# Side-chain swaps in a minibinder against an HMA domain-containing protein

The target was an HMA domain-containing protein from Comamonadaceae.

Target sequence: MKYSFHVEGMTCEHCEKAVVRAVRQLDRSAQVLADRTQNKVEVESSASAQDITQAIADEGYKVVA

Starting binder sequence: SLEEYLARRRARKFLRKARAHARENGLREVAERIEEAKRAVDHGSVEEVIEALKLLLAAIPEDEPYYRSLAQNHIRAFKELQ

The predicted pose of the binder on its target:
């Protein structure tokens, strides 16, 4: 499944890496691109959108859509 | 409420990571503010949590943008509960 999320709160490069790590901890084979300049996180994963959203939120970032 | 519960749980996770980092780097004032914020998250009102997180943010050096960013994000999350 391919997802595109609107994610607020990524204000530095480390923030983008933290989001990538959080999703990959949920699904080790996930392909993740976090782009703080567009407030966007794109994910290809077998995990559900709900689980991915929760993983990102648990790291301190807000998933809007 | 579920929203408040989740905000507090996420703040605890952040505070644990921040405490480990502060200890590793000798950031004593930051560590003290973290302990105050932990008590507020565990026992305080939403308003008390916000104030404790603001004091923590003020103590975090400007060369720690990741932890400053997370503190700001958690402050915003608690403000949205008000």
């Amino acid at each position: 499944m391919k997802y595109s999320f609107h994610v607020e709160g990524m204000t530095c490069e480390h923030c983008e890496k933290a989001v990538v790590r959080a999703v990959r901890q949920l699904d080790r084979s996930a392909q993740v691109l976090a782009d703080r300049t567009q407030n966007k996180v794109e994910v290809e994963s077998s995990a559900s959108a709900q689980d991915i959203t929760q993983a990102i939120a648990d790291e301190g970032y807000k998933v809007v859509a | 409420s579920l929203e408040e519960y989740l905000a507090r749980r996420r703040a605890r996770k952040f505070l644990r990571k921040a405490r480990a980092h502060a200890r590793e780097n000798g950031l004593r004032e930051v560590a003290e503010r973290i302990e105050e914020a932990k008590r507020a998250v565990d026992h305080g009102s939403v308003e008390e949590v916000i104030e404790a997180l603001k004091l923590l943010l003020a103590a975090i050096p400007e060369d720690e943008p990741y932890y400053r960013s997370l503190a700001q994000n958690h402050i915003r999350a608690f403000k949205e509960l008000q």

All structures and binding outcomes below are predictions drawn from modeled interfaces, and none was measured.

## Trial 1: Y66→S

The starting design served as the first reference, the running best against which a trial was compared. Y66, in binder helix 4, lay against the target's C12, H14, C15 and A18. The calculation strongly disfavored its swap to serine. No reliable bound arrangement emerged, probably because serine is too small to cover the surface that the aromatic ring had covered.

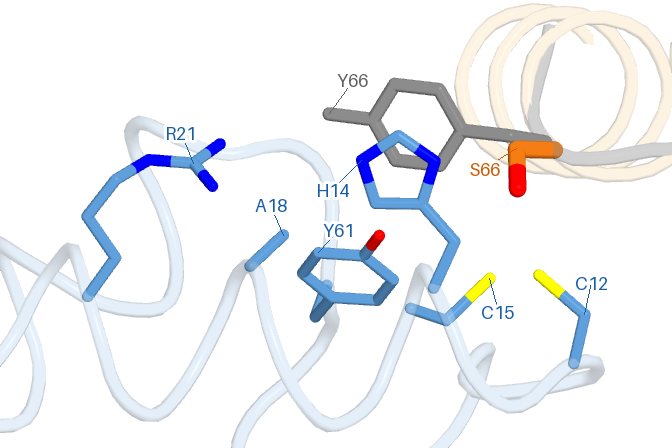
Y66→S laid onto the reference pose near target C12, H14, C15, A18, R21 and Y61, with the old side chain gray, the new one orange and target residues blue. Throughout, dashed lines are the polar contacts of just the one model drawn; the text goes by what most predictions agree on, which may be fewer bonds.

## Trial 2: I34→V

I34, in binder helix 2, had no persistent contact with the target. Valine came out ahead in the prediction, and this variant became the reference. V34 made no lasting target contact either, so the interface did not explain the gain.

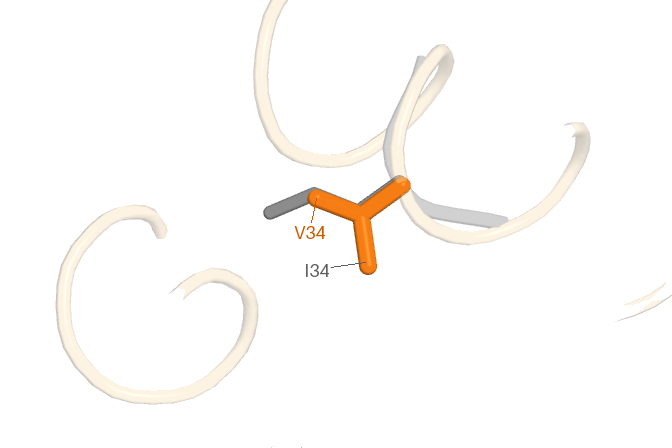
I34→V, with no target residue close enough to be drawn.

## Trial 3: Y66→W and N73→H

Both swaps fell in helix 4, where Y66 covered the patch around target C15 and N73 rested on target G9, hydrogen-bonding to the backbone of G9 and G60. The pair was expected to hurt binding badly. The complex could not be modeled with confidence. Either larger side chain may have fitted poorly, but their effects could not be separated.

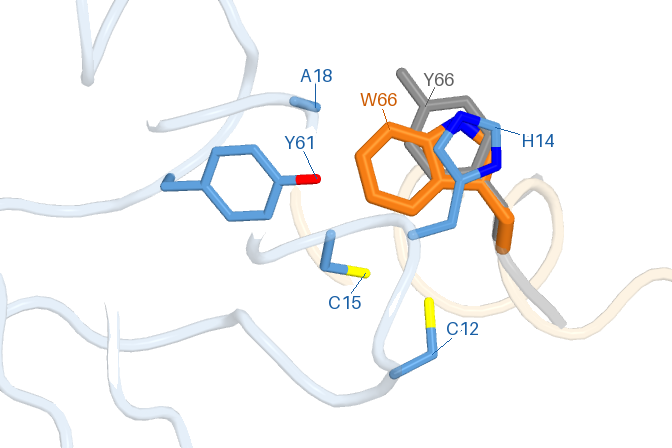
Y66→W laid onto the reference pose near target C12, H14, C15, A18 and Y61.

## Trial 4: R10→K

R10, in binder helix 1, packed against target A57 and D58 and formed a salt bridge with D58. Lysine came out far behind in the prediction. The binder's placement became uncertain even though the charge was kept, suggesting that arginine's reach or its broad, flat guanidinium group mattered here.

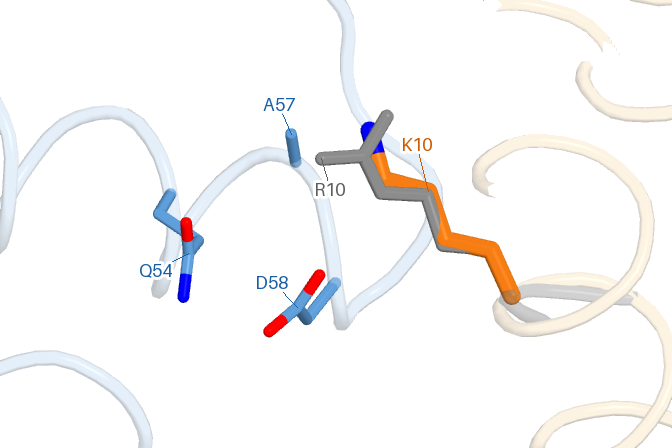
R10→K laid onto the reference pose near target Q54, A57 and D58.

## Trial 5: P65→E

P65, at the start of binder helix 4, did not touch the target consistently. The calculation favored glutamate, and the swap was carried into the reference. E65 only grazed target C12, which hardly accounted for the gain. A negative charge often suits the first turn of a helix, and that may have contributed.

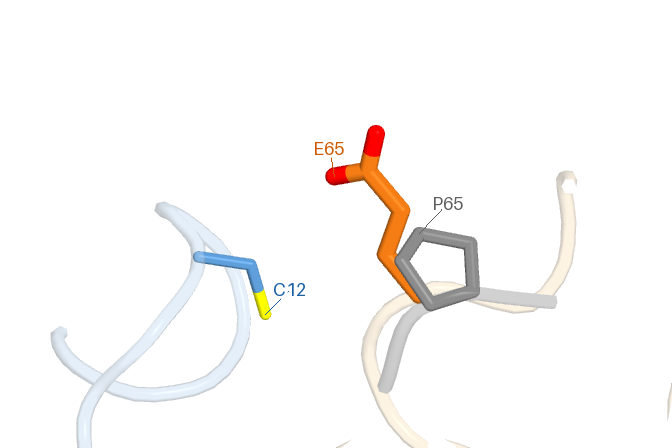
P65→E beside target C12.

## Trial 6: E80→K

E80, near the end of binder helix 4, formed a salt bridge with target K62. Reversing its charge was strongly disfavored by the calculation. No dependable pose was found, plausibly because an attraction to K62 had become a repulsion.

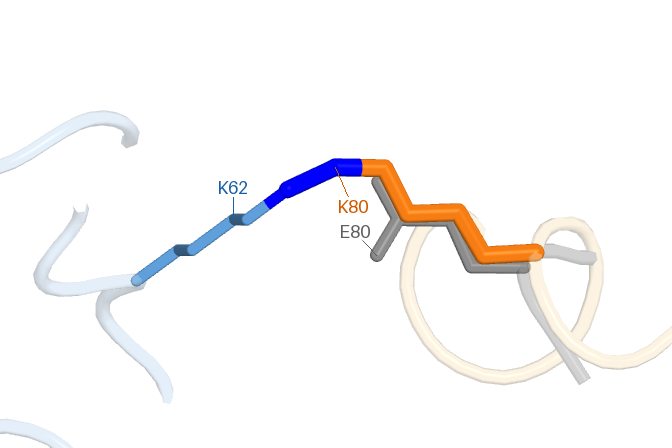
E80→K beside target K62.

## Trial 7: R10→V

This swap put a short, branched side chain in place of the arginine that touched target A57 and paired with D58. It fell well behind in the prediction. V10 still packed against D58, but the salt bridge and the A57 contact were gone. Binder R9 also lost its bridge to D58, while binder L70 gained a contact with target G60. Together with the lysine result, this suggested that neither packing nor charge alone could replace arginine.

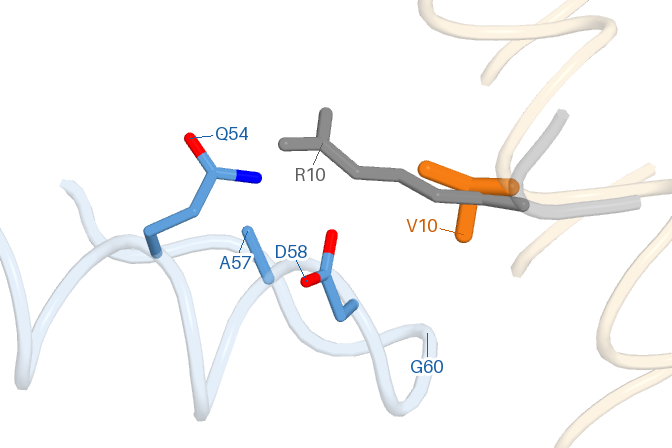
R10→V near target Q54, A57, D58 and G60.

## Trial 8: A31→L and S69→A

A31, in binder helix 2, had no regular target contact, whereas S69, in helix 4, hydrogen-bonded to target T11 and the backbone of G9. The two swaps together were expected to help binding, and both entered the reference. L31 stayed clear of the target, and A69 merely brushed T11 and C15. The serine's hydrogen bonds were thus dispensable in this combination. Better helix stability or internal packing may have helped, but neither swap could be credited alone.

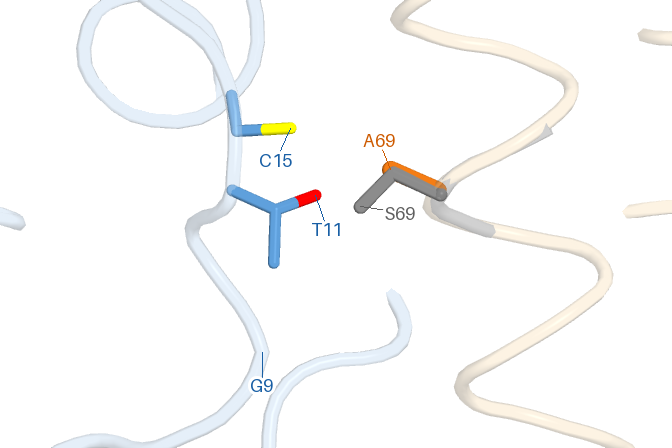
S69→A near target G9, T11 and C15.

## Trial 9: L70→Y

L70, in binder helix 4, sat against the ring of target Y61. The calculation disfavored tyrosine by a wide margin. It produced no trustworthy complex, perhaps because the longer, rigid side chain could not fit the space that leucine occupied.

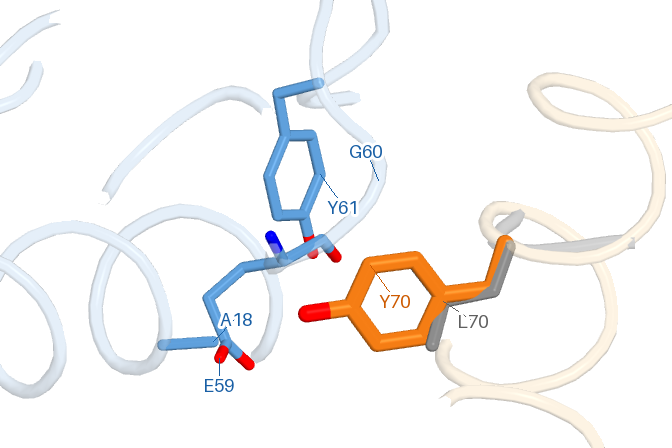
L70→Y laid onto the reference pose near target A18, E59, G60 and Y61.

## Trial 10: E51→R and E65→P

E51, in binder helix 3, had no sustained target contact, and E65 by now packed against target C12. Reversing the first residue's charge while restoring proline at the second came out far behind in the prediction. The binding mode was left unresolved. This agreed with the earlier preference for glutamate over proline, although R51 may also have contributed.

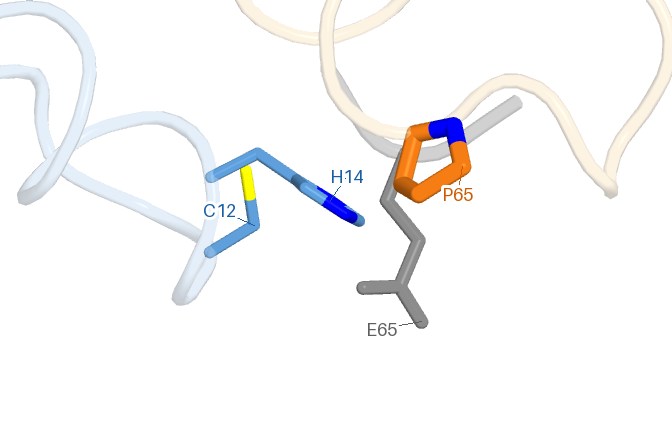
E65→P near target C12 and H14.

## Trial 11: K13→R

K13, in binder helix 1, formed a salt bridge with target E59. Arginine left the prediction essentially unchanged, and the reference kept lysine. R13 preserved the bridge, packed against target D58 and hydrogen-bonded to its backbone. The added contacts brought no evident benefit, so the shared positive charge was probably what counted.

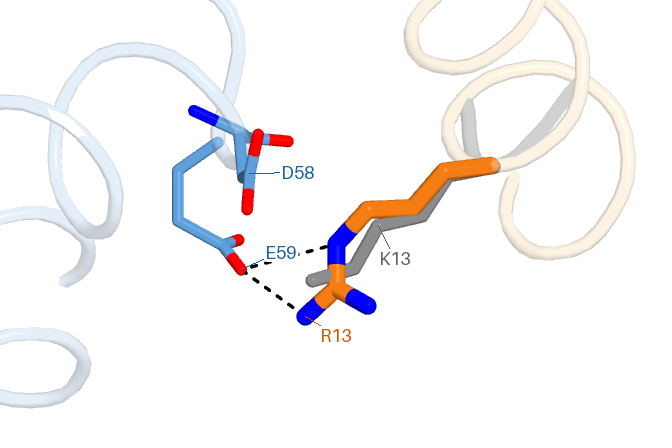
K13→R beside target D58 and E59.

## Trial 12: K13→E

Here the lysine paired with target E59 was exchanged for an acidic residue. A large loss of binding was predicted. E13 held no stable contact with the target, as would be expected of a negative charge facing D58 and E59.

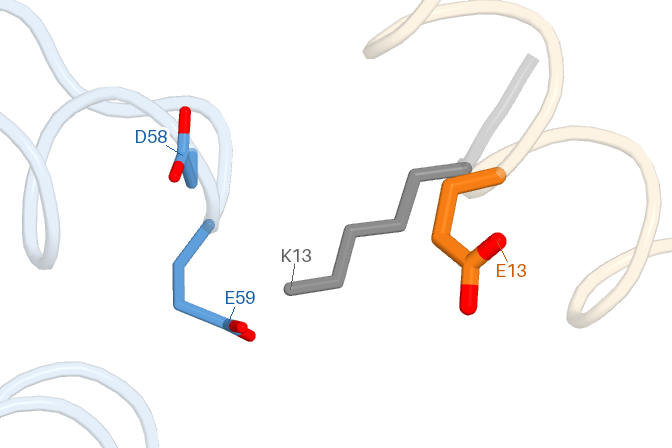
K13→E beside target D58 and E59.

## Trial 13: H21→V and L70→G

H21, in binder helix 1, did not engage the target steadily, while L70 packed against target Y61. The calculation strongly disfavored the combination. It gave no convincing docked structure. Glycine removes the leucine's packing surface and tends to weaken helices, making it the likelier cause, though neither swap was tested alone.

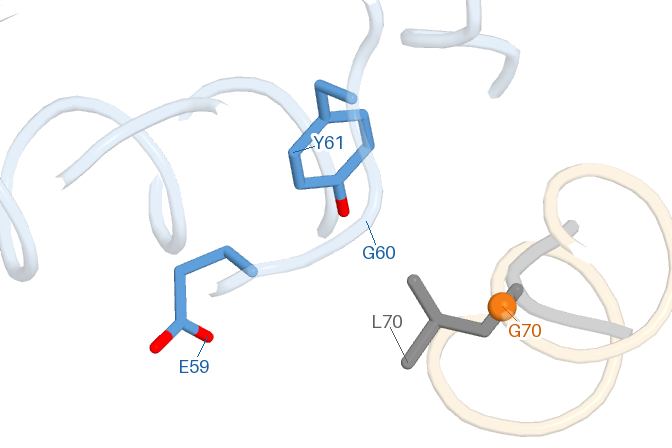
L70→G near target E59, G60 and Y61.

## Trial 14: E65→L

Leucine replaced the binder glutamate that lay against target C12. The variant trailed far behind the reference in the prediction. Its position on the target was poorly defined, which suggested that a nonpolar side chain of similar size could not substitute for the carboxylate.

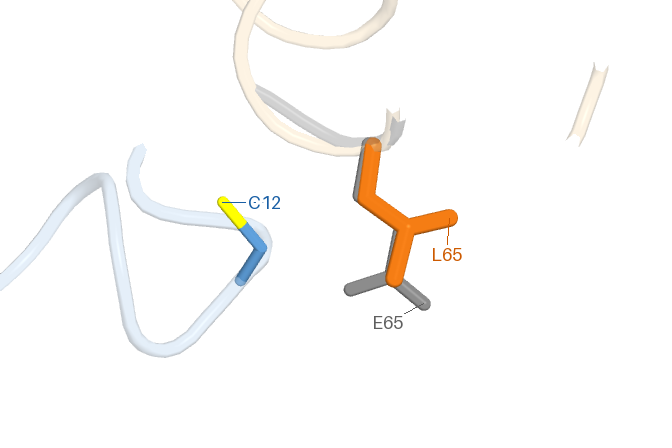
E65→L laid onto the reference pose beside target C12.

## Trial 15: N73→T and E80→N

Binder N73 hydrogen-bonded to the backbone of target G9 and G60, and binder E80 paired with target K62. Swapping both was expected to hurt considerably. The model settled on no clear pose. Threonine may be too short to span the two backbone sites, and asparagine cannot form a salt bridge, so either loss could have been responsible.

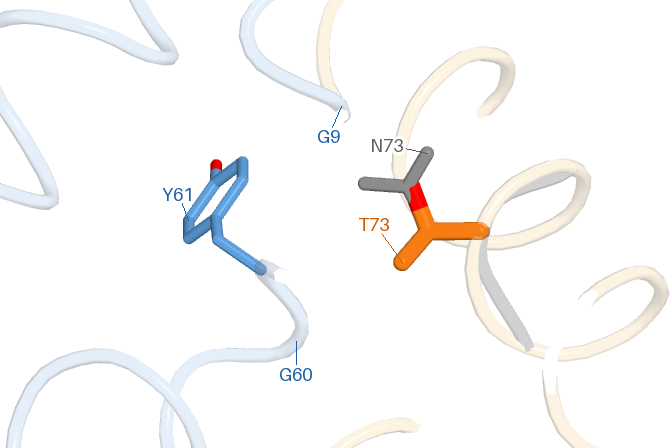
N73→T laid onto the reference pose near target G9, G60 and Y61.

## Trial 16: E65→F and E80→D

These swaps changed the binder glutamates that touched target C12 and K62, respectively. In the prediction, the pair came out well behind. F65 packed against target H14 instead of C12, and D80 made no steady contact, possibly because it was too short to reach K62. A salt bridge that the reference made between binder R76 and target E8 also disappeared. The blame could not be assigned to one swap.

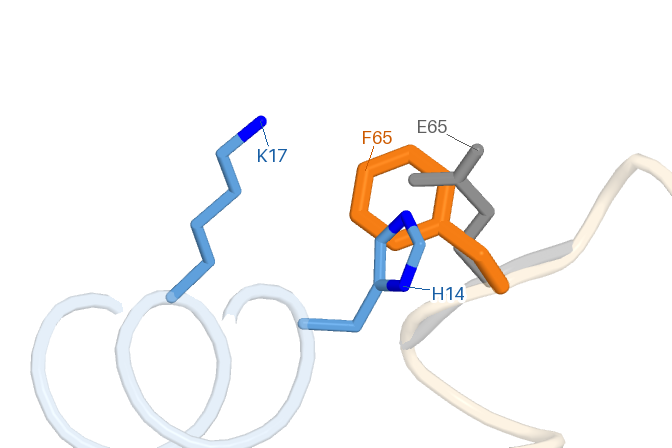
E65→F near target H14 and K17, with the reference binder laid onto the variant's pose.

## Trial 17: E65→I

Isoleucine, which is nonpolar and branched, took the place of the glutamate next to target C12. The calculation heavily disfavored it. I65 still packed against C12, but binder R76 lost its bridge to target E8. Touching C12 was evidently not enough, and glutamate's charge or polarity seemed the more important feature.

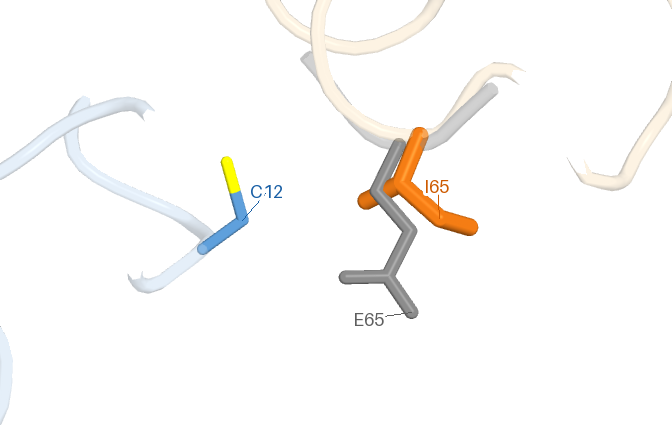
E65→I beside target C12.

## Trial 18: K13→D and E80→R

Binder K13 and E80 formed salt bridges with target E59 and K62, respectively. Reversing both charges was expected to hurt severely. No credible complex was obtained. Each swap likely set like charges face to face, consistent with the single reversals at these positions.

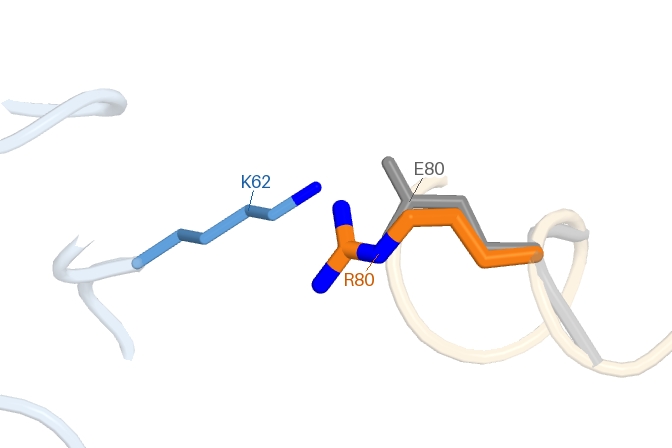
E80→R laid onto the reference pose beside target K62.

## The resulting design

The best design overall was the reference established in trial 8, carrying A31→L, I34→V, P65→E and S69→A. It came out far ahead of the starting design in the prediction, and its interface was modeled with confidence.

Final binder sequence: SLEEYLARRRARKFLRKARAHARENGLREVLERVEEAKRAVDHGSVEEVIEALKLLLAAIPEDEEYYRALAQNHIRAFKELQ

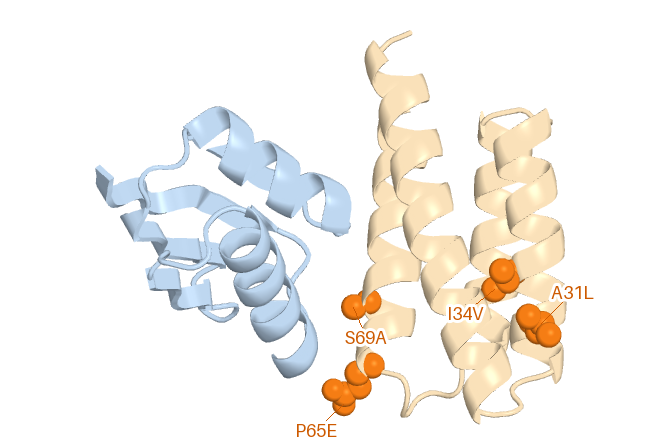
The final complex, with the target pale blue, the binder pale orange and side chains that differ from the start shown as orange spheres.

## What the predictions favor against this target

In binder helix 1, the predictions favored positive charge facing the target's acidic D58 and E59. R9 and R10 paired with D58, and K13 and K17 with E59. Position 10 did best with arginine, which also packed against target A57, whereas position 13 accepted lysine or arginine. R9 and K17 were never varied.

In helix 4, the preferred side chains were tyrosine at 66, covering target H14, C15 and A18, leucine at 70 against target Y61, and glutamate at 65 beside target C12. Binder E80 paired with target K62, and the unvaried R76 paired with target E8 despite lying near the like-charged K62. Binder N73 hydrogen-bonded to the backbone of target G9 and G60, although its value was probed only in double swaps.

The predictions argued against reversing the charge at 13 or 80, shortening R10, shrinking Y66, enlarging L70 to tyrosine, and placing nonpolar residues at 65. Extra contacts did not guarantee a predicted gain, and the favored swaps lay at the edge of the interface or away from it, leaving its salt bridges and main packing residues in place.